At the end of one helix on this target sits a tyrosine, an aromatic ring with a polar hydroxyl, followed at once by a short loop carrying a histidine, a leucine and an aspartate. The target is a ClbS/DfsB family four-helix bundle protein from bacteria, and the binder is a nanobody of 118 residues. Every structure and every outcome described here is computed, not measured at the bench, so whether any of these designs really binds is unknown.

Target sequence: MTPKNKDELISEIKKHFTTLRKDLEIFPAQLANRKQLEGQIKDTKASVNNLISYLIGRGDLVLKWERNFETPEELQLPEIGFKWNELGNLAQKFYKDYDHLDFSTLKALLRENNISIIKMLENHTNKELYEKARYTKRTFGRLVQLNTSSPYKNIRSRIRKYLKNTDTKK
Starting nanobody sequence: QVQLQESGGGLVQAGGSLRLSCAASGTISNFFSTGWYRQAPGKEREFVATIFRGGIIGYADSVKGRFTISRDNAKNTVYLQMNSLKPEDTAVYYCAVKVSYFSGDFYWGQGTQVTVSS

Here is the predicted structure of the unmutated complex.
Amino acid sequence: MTPKNKDELISEIKKHFTTLRKDLEIFPAQLANRKQLEGQIKDTKASVNNLISYLIGRGDLVLKWERNFETPEELQLPEIGFKWNELGNLAQKFYKDYDHLDFSTLKALLRENNISIIKMLENHTNKELYEKARYTKRTFGRLVQLNTSSPYKNIRSRIRKYLKNTDTKK
Amino acid sequence: QVQLQESGGGLVQAGGSLRLSCAASGTISNFFSTGWYRQAPGKEREFVATIFRGGIIGYADSVKGRFTISRDNAKNTVYLQMNSLKPEDTAVYYCAVKVSYFSGDFYWGQGTQVTVSS
């Protein structure tokens, strides 16, 4: 469901984070660092730890953009040194920045990242989130959704597929 | 600009303990991360322990269960309690701060020597 307002956005983020968190809690920790999943770049491999790092990084972008909510012209999007067609390189930066942390720590950081995003959204009005474009041609609410609930859902689906394939050894 | 001052290093026998301190000039609870790294002679600097904003703590596998990172927000200080020290823990220990994830490089202290003898 594509959220159309603040309340739907917060609900969608919470829903998809809750389901992802439940799947991560039962995920075997010994598999978390094996680079056996499809990466963000075609024909590359990533681990579950890499995918968690990617989600943390996507949420951190949202929080950075929000810190410049009143001065959007001061931002280079998606990030300084990266263009929109270089999102795979940005994912690799996220993987590298967190590659020294274990599965338990990464899960805790993702949860804190999600809490921070929800708290940030609660401090904004629906008008600020959905009634005018910011940074791009999209509303800020839409940008938040594309960097939180959508990737939460996508990564959960990829983790479930991985476990199914690993159990069957196919 | 963040200023960092480490203290508490020294010489200790294997099996012993030391407590490192790092006093920071900024509001430590607002930093993205505050932690400890170490560098042995001829080796690259390596991660030891970090507290992230929100209180999330991470440890390197080589120190887990032996080292404890903590902070005192009122004193603007982060600590590293090092127990069951081994000769391979011998290194210069650096306090490191990252103010925000995207703001660039770490700020580093000048380091404190820890030497663990057999």

Residues are numbered sequentially along each chain. The tyrosine is target Y98, and its loop neighbors are H100, L101 and D102. Around them lie a greasy strip (A108, L109) ending in the acidic E112, and a mixed patch with D60, L63, K64, R67, F94 and D97.

In the starting model, binder F32 in CDR1 rests on target Y98. In CDR2, F52 covers L101 and L109, while I56 sits against A108, L109 and E112. In CDR3, Y101 contacts F94, D97 and Y98 and hydrogen-bonds to D97, and F102 spans D60, L61, K64, E79 and F94. From the framework, F47 touches H100 and L101, and the binder's K64 forms a salt bridge with target D102, although the binder's D61 brings a like charge close to that same aspartate.

Each round below changes the current reference, the best-ranked design up to that point. A mutation is carried forward only if the reference changes.

## Round 1: I56W

The mutation is I56W, in CDR2, and its predicted effect is strongly negative. The reference stays as it was. Isoleucine is a compact greasy side chain lying against target A108, L109 and E112. With tryptophan there, the model no longer places the residue with confidence. A likely reason is size: the much larger ring system may not fit the space that isoleucine fills.

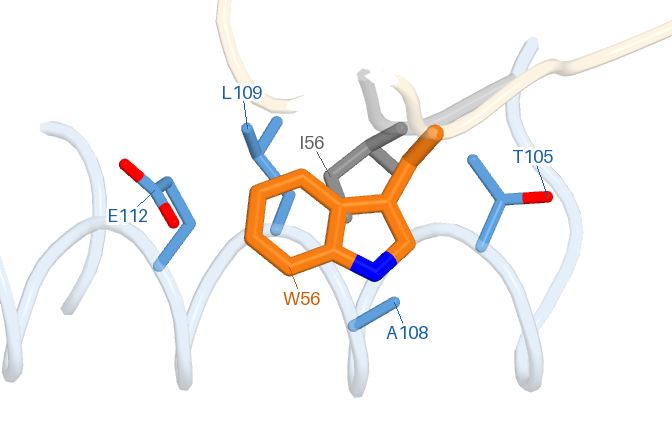
Close-up of I56W, with the old side chain in gray, the new one in orange and target residues T105, A108, L109 and E112 in blue. In every panel, a dashed line is a polar contact in that particular model; the description keeps to bonds found in a majority of the models.

## Round 2: F52I, G54T and Y101Q

Here F52I and G54T in CDR2 join Y101Q in CDR3. Together they are computed to be highly unfavorable, and the reference is kept. F52 had covered target L101 and L109, G54 had only grazed E112, and Y101 had contacted F94, D97 and Y98 with a hydrogen bond to D97. None of the replacements is placed confidently. With three mutations made at once, the loss can't be assigned to any one of them.

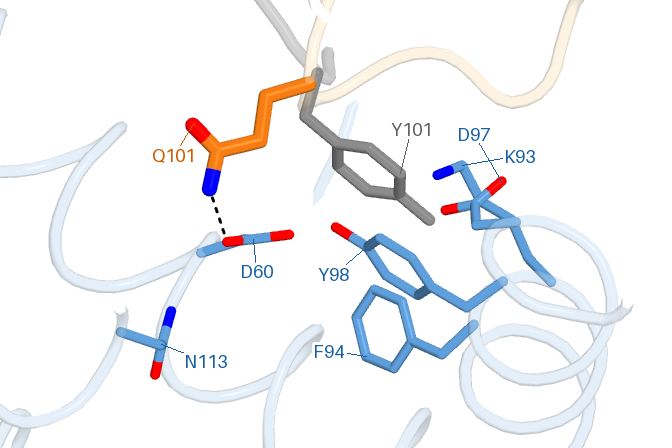
Close-up of Y101Q, with target residues D60, K93, F94, D97, Y98 and N113.

## Round 3: F52I, R53N and F102R

This round combines F52I and R53N in CDR2 with F102R in CDR3. The modelled interaction gets much weaker, so nothing is carried forward. F102 had lain across target D60, L61, K64, E79 and F94, F52 had covered L101 and L109, and R53 had made only slight contact with E112. All three new side chains lack a confident placement. Giving up two aromatic side chains probably costs greasy contact, but the round doesn't separate their shares.

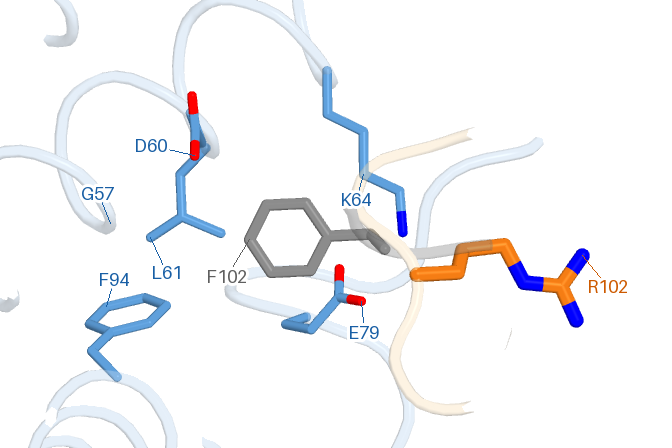
Close-up of F102R, laid onto the earlier design's pose, with target residues G57, D60, L61, K64, E79 and F94.

## Round 4: F32Y

F32Y, in CDR1, is the only mutation, and its predicted effect is strongly positive. The new design becomes the reference. Phenylalanine had rested on target Y98 through greasy contact alone. Tyrosine keeps the aromatic ring, adds a hydroxyl, and is modelled with a hydrogen bond to Y98. That added polar group is the plausible source of the gain, since little else about the side chain differs.

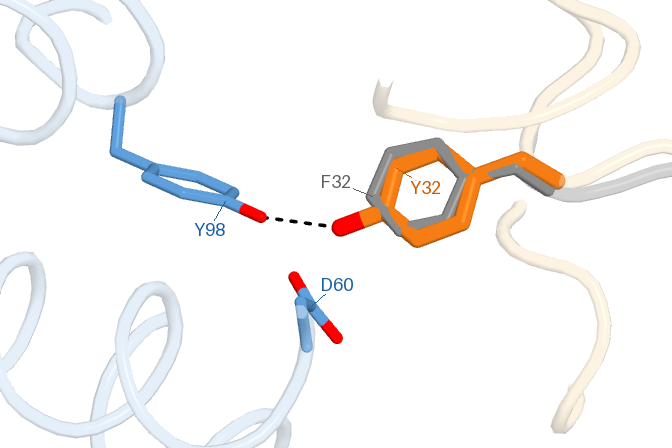
Close-up of F32Y, with target residues D60 and Y98.

## Round 5: F52Y and Y101L

F52Y in CDR2 is paired with Y101L in CDR3. The pair is computed to be highly unfavorable, and the reference holds. Y52 keeps the contacts with target L101 and L109 and even gains a hydrogen bond to H100. L101 of the binder, however, leaves F94, D97 and Y98 and settles against D60 and K64. A purely greasy side chain beside two charged ones is a poor match, which may explain part of the loss, though the mutations were not tested apart.

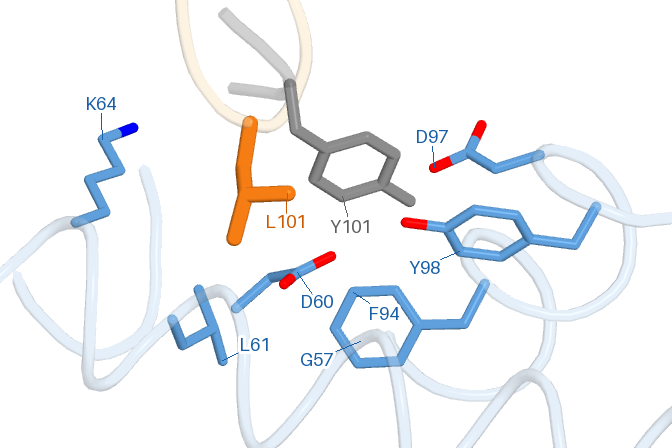
Close-up of Y101L, with target residues G57, D60, L61, K64, F94, D97 and Y98.

## Round 6: I57G and G58K

Two neighbors in CDR2 change, I57G and G58K. The modelled interaction becomes far weaker, and the reference remains. Neither original residue did much: I57 grazed target T105, and G58 grazed L101 and T105. After the change, neither is placed with confidence. Perhaps a long, charged lysine is hard to accommodate where glycine, with no side chain, sat close to the target. The part played by I57G stays open.

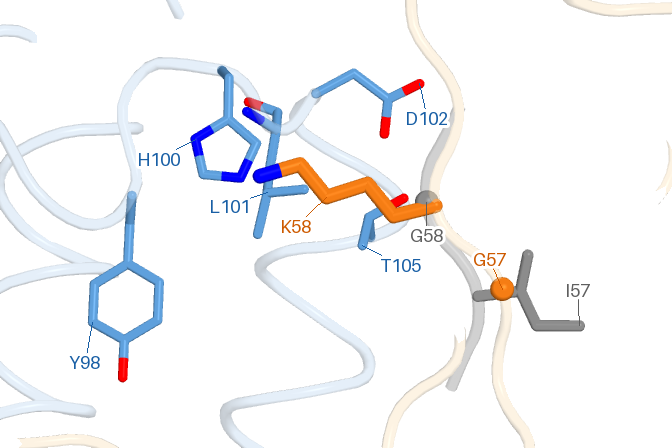
Close-up of I57G and G58K, laid onto the earlier design's pose, with target residues Y98, H100, L101, D102 and T105.

## Round 7: F52W and R53M

F52W and R53M, both in CDR2, have a strongly negative predicted effect, and the reference is unchanged. On paper the contacts look no poorer. W52 still covers target L101 and L109 and adds T105, while M53 removes a positive charge that had sat near target R67 and lightly touches E112 and S116. The contacts therefore don't explain the result.

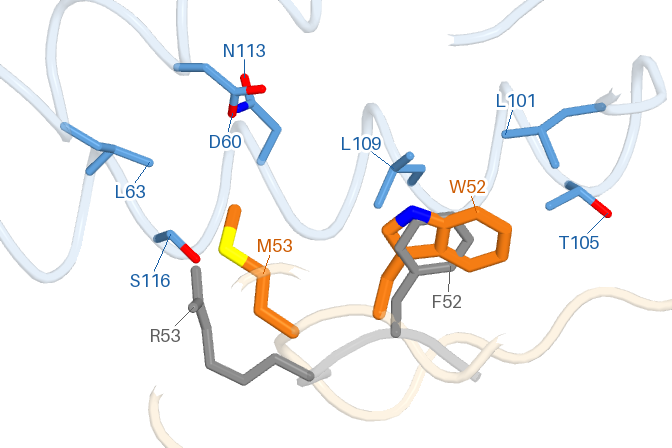
Close-up of F52W and R53M, with target residues D60, L63, L101, T105, L109, N113 and S116.

## Round 8: T50I and G58K

T50I is tried with G58K, again in CDR2. The combination is computed to be highly unfavorable, leaving the reference in place. T50 had only brushed target L101, and G58 had brushed L101 and T105. Both replacements lose a confident placement. Crowding by the lysine remains a possible reason, but G58K has again come with a partner, so it can't be blamed on its own.

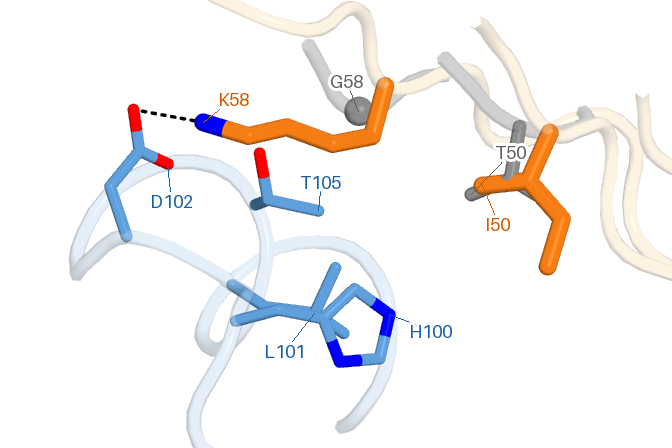
Close-up of T50I and G58K, with target residues H100, L101, D102 and T105.

## Round 9: Y32F and Y101I

Y32F in CDR1 comes with Y101I in CDR3, and the modelled interaction gets much weaker. The reference is kept. F32 returns to plain packing against target Y98, without the hydrogen bond. I101 contacts D60, F94 and Y98, and its backbone hydrogen-bonds to K93. Losing the hydroxyl at position 32 likely accounts for much of the drop, as round 4 tested that same difference alone. What Y101I adds is unknown.

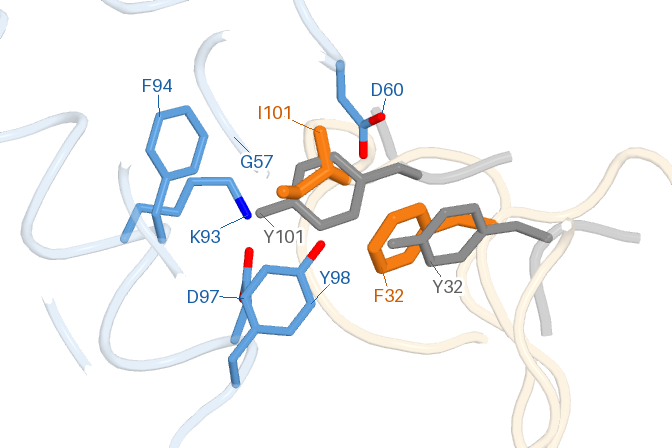
Close-up of Y32F and Y101I, with target residues G57, D60, K93, F94, D97 and Y98.

## Round 10: I56V and F106Y

I56V in CDR2 and F106Y in CDR3 make up this round. Their predicted effect is positive, and both enter the reference. V56 touches the same target residues as isoleucine did, A108, L109 and E112, with a slightly smaller side chain. Position 106 has no steady target contact before or after. The contacts give no clear reason for the gain, nor do they show which mutation brings it.

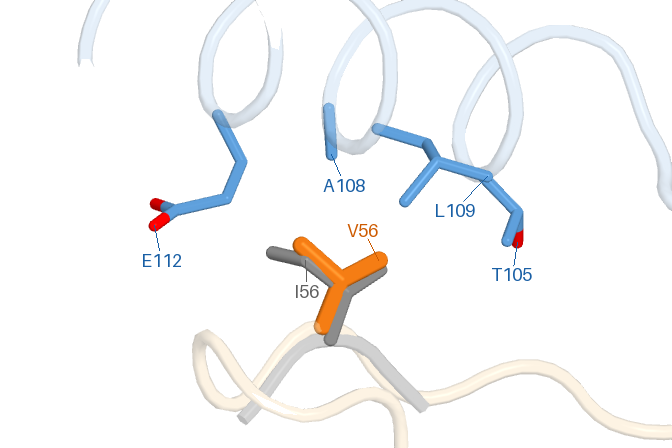
Close-up of I56V, with target residues T105, A108, L109 and E112.

## Round 11: Y32K and V56F

Y32K in CDR1 and V56F in CDR2 are computed to be highly unfavorable together, and the reference stands. In that reference, Y32 hydrogen-bonds to target D60 and Y98, and V56 lies against A108, L109 and E112. Neither new residue is placed confidently. Lysine gives up the aromatic ring and phenylalanine brings extra bulk, so either could plausibly do harm.

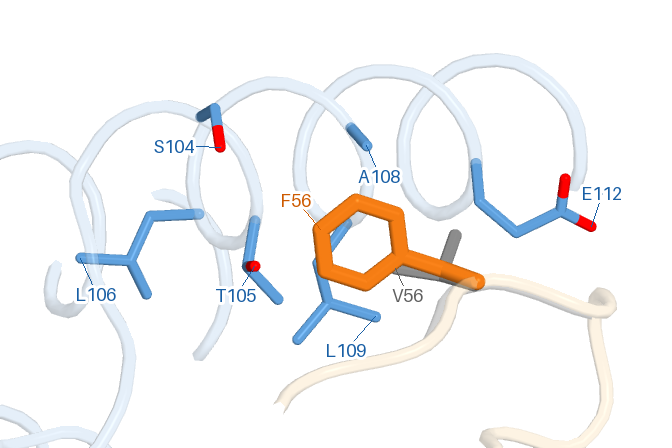
Close-up of V56F, laid onto the earlier design's pose, with target residues S104, T105, L106, A108, L109 and E112.

## Round 12: G54S

G54S, in CDR2, is tested alone, and the modelled interaction is essentially unchanged. The reference isn't replaced. Glycine had just grazed target E112, whereas serine makes fuller contact with it. Serine is small and polar, so it can sit beside an acidic residue without a clash of charge, but the extra contact brings no predicted benefit by itself.

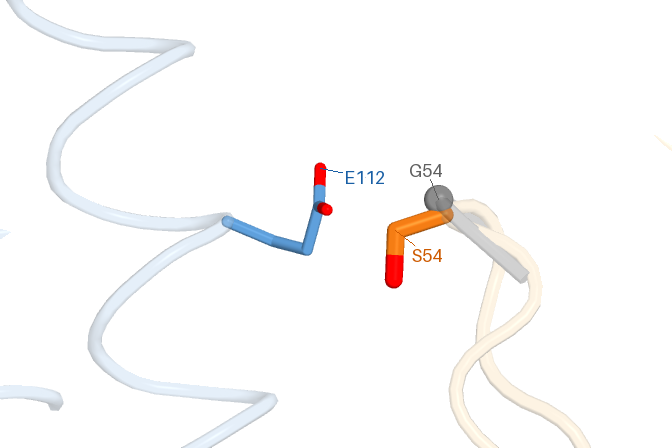
Close-up of G54S, with target residue E112.

## Round 13: Y101Q and G104S

Y101Q and G104S, both in CDR3, have a neutral predicted effect, so the reference remains. Q101 keeps contact with target D60 but gives up F94, D97 and Y98, along with the hydrogen bond to D97. Position 104 has no steady contact either way, and binder R53 no longer sits near the like-charged R67. Relief of that repulsion might offset some of the lost contact.

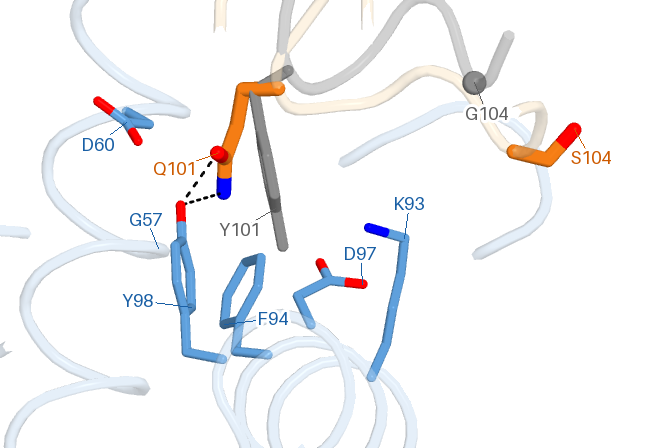
Close-up of Y101Q and G104S, with target residues G57, D60, K93, F94, D97 and Y98.

## Round 14: Y32N

Y32N is a single mutation in CDR1, and the modelled interaction gets weaker. The reference is retained. The hydrogen bonds from Y32 to target D60 and Y98 vanish, and N32 finds no steady contact. The whole pose shifts too: binder Y101 leaves F94 and D97 for L63 and K64. Asparagine is polar but small and not aromatic, so polarity alone is probably not enough here.

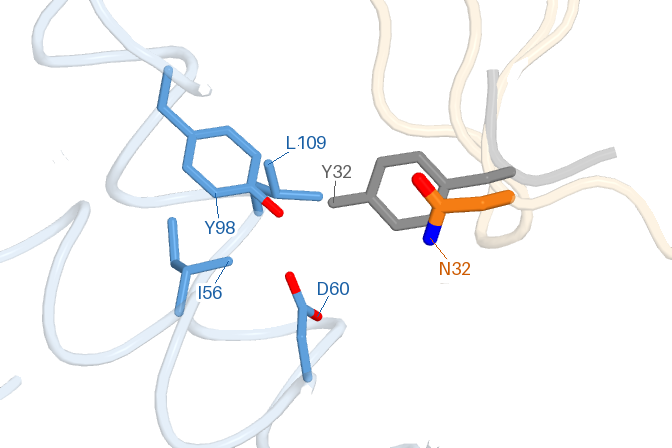
Close-up of Y32N, with target residues I56, D60, Y98 and L109.

## Round 15: G54S, S100T and Y101Q

G54S in CDR2 is combined with S100T and Y101Q in CDR3. The predicted effect is again about zero, and the reference does not move. S54 contacts target E112, T100 touches nothing steadily, and Q101 keeps only D60. Elsewhere, Y32 now also packs against Y98, and the binder's K98 forms a salt bridge with D97. These gains may balance what Q101 gives up.

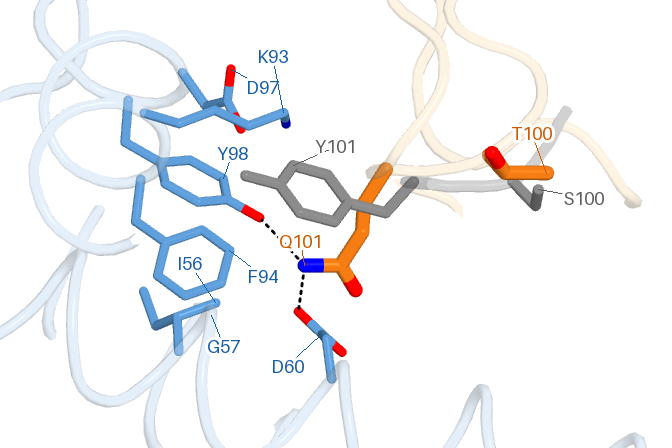
Close-up of S100T and Y101Q, with target residues I56, G57, D60, K93, F94, D97 and Y98.

## Round 16: S33E, G54S and Y101Q

S33E in CDR1 joins G54S in CDR2 and Y101Q in CDR3. This set is computed to be favorable, and all three mutations pass into the reference. S33 had no steady contact, while E33 hydrogen-bonds to target H100. S54 contacts E112, and Q101 touches and hydrogen-bonds to D60. F102 gains L63 and R67 but loses L61, and F47 loses L101. Glutamate beside histidine is a sensible polar pairing and a likely contributor, since G54S and Y101Q were neutral in round 15. S100T was present there too, however, so S33E is not strictly isolated.

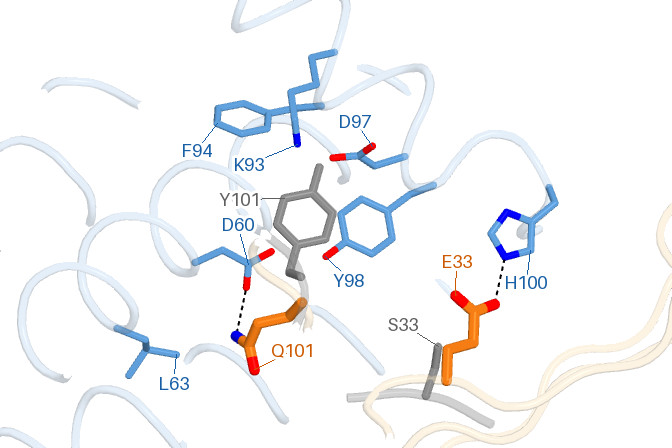
Close-up of S33E and Y101Q, with target residues D60, L63, K93, F94, D97, Y98 and H100.

## Round 17: V99L, S103D and G104S

Three CDR3 mutations, V99L, S103D and G104S, leave the modelled interaction about where it was, and the reference is not replaced. Positions 99 and 103 make no steady target contact before or after. S104 gains hydrogen bonds to target K93 and D97, while Q101 loses its hydrogen bond to D60. One polar gain may simply cancel one polar loss.

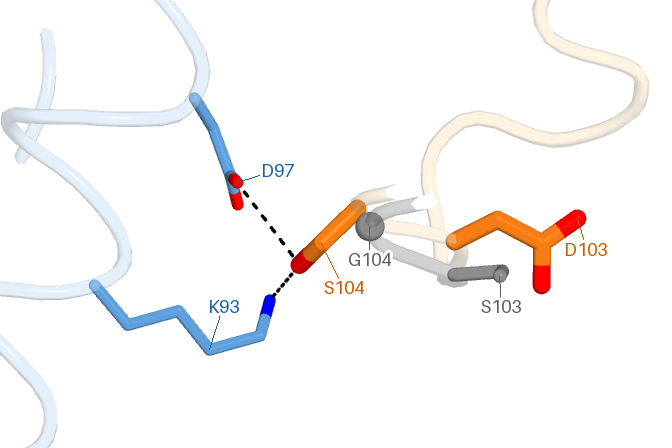
Close-up of S103D and G104S, with target residues K93 and D97.

## The final design

The overall best is the design from round 16. It differs from the start by F32Y, S33E, G54S, I56V, Y101Q and F106Y, and its predicted interaction is far stronger than that of the starting nanobody.

Final nanobody sequence: QVQLQESGGGLVQAGGSLRLSCAASGTISNFYETGWYRQAPGKEREFVATIFRSGVIGYADSVKGRFTISRDNAKNTVYLQMNSLKPEDTAVYYCAVKVSQFSGDYYWGQGTQVTVSS

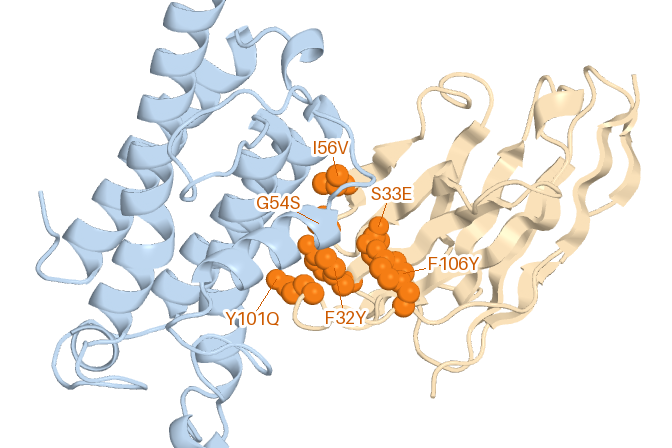
The whole final complex, with the target in pale blue, the binder in pale orange and the side chains that differ from the start as orange spheres.

## What this target wants from a binder

The predictions favor a tyrosine at position 32, facing target Y98. Phenylalanine and asparagine each did worse in single-mutation comparisons, which suggests that the ring and the hydroxyl both matter. Lysine also failed there, though alongside V56F. Next door, a glutamate at 33 that can hydrogen-bond to H100 looks helpful, with the caution that it was never tested alone.

Against A108, L109 and E112, position 56 calls for a compact greasy side chain. Valine and isoleucine both serve, tryptophan alone was strongly unfavorable, and phenylalanine fared badly in company. At 52, phenylalanine over L101 and L109 is the safe choice: isoleucine, tyrosine and tryptophan all appeared in much weaker designs, but always with partners. Position 54 tolerates glycine or serine equally well.

Near D60, position 101 accepts tyrosine or glutamine, while leucine and isoleucine appeared only in losing combinations. A large aromatic at 102 suits the mixed patch of D60, L63, K64 and R67, and its one replacement, arginine, came in a failed triple. The binder's K64 pairs sensibly with D102, although this was never varied, and the nearby D61 remains an untested like-charge concern.

What to avoid, on these predictions, is bulk at 56, loss of the tyrosine at 32 and, more tentatively, a lysine at 58, which was in two failed pairs.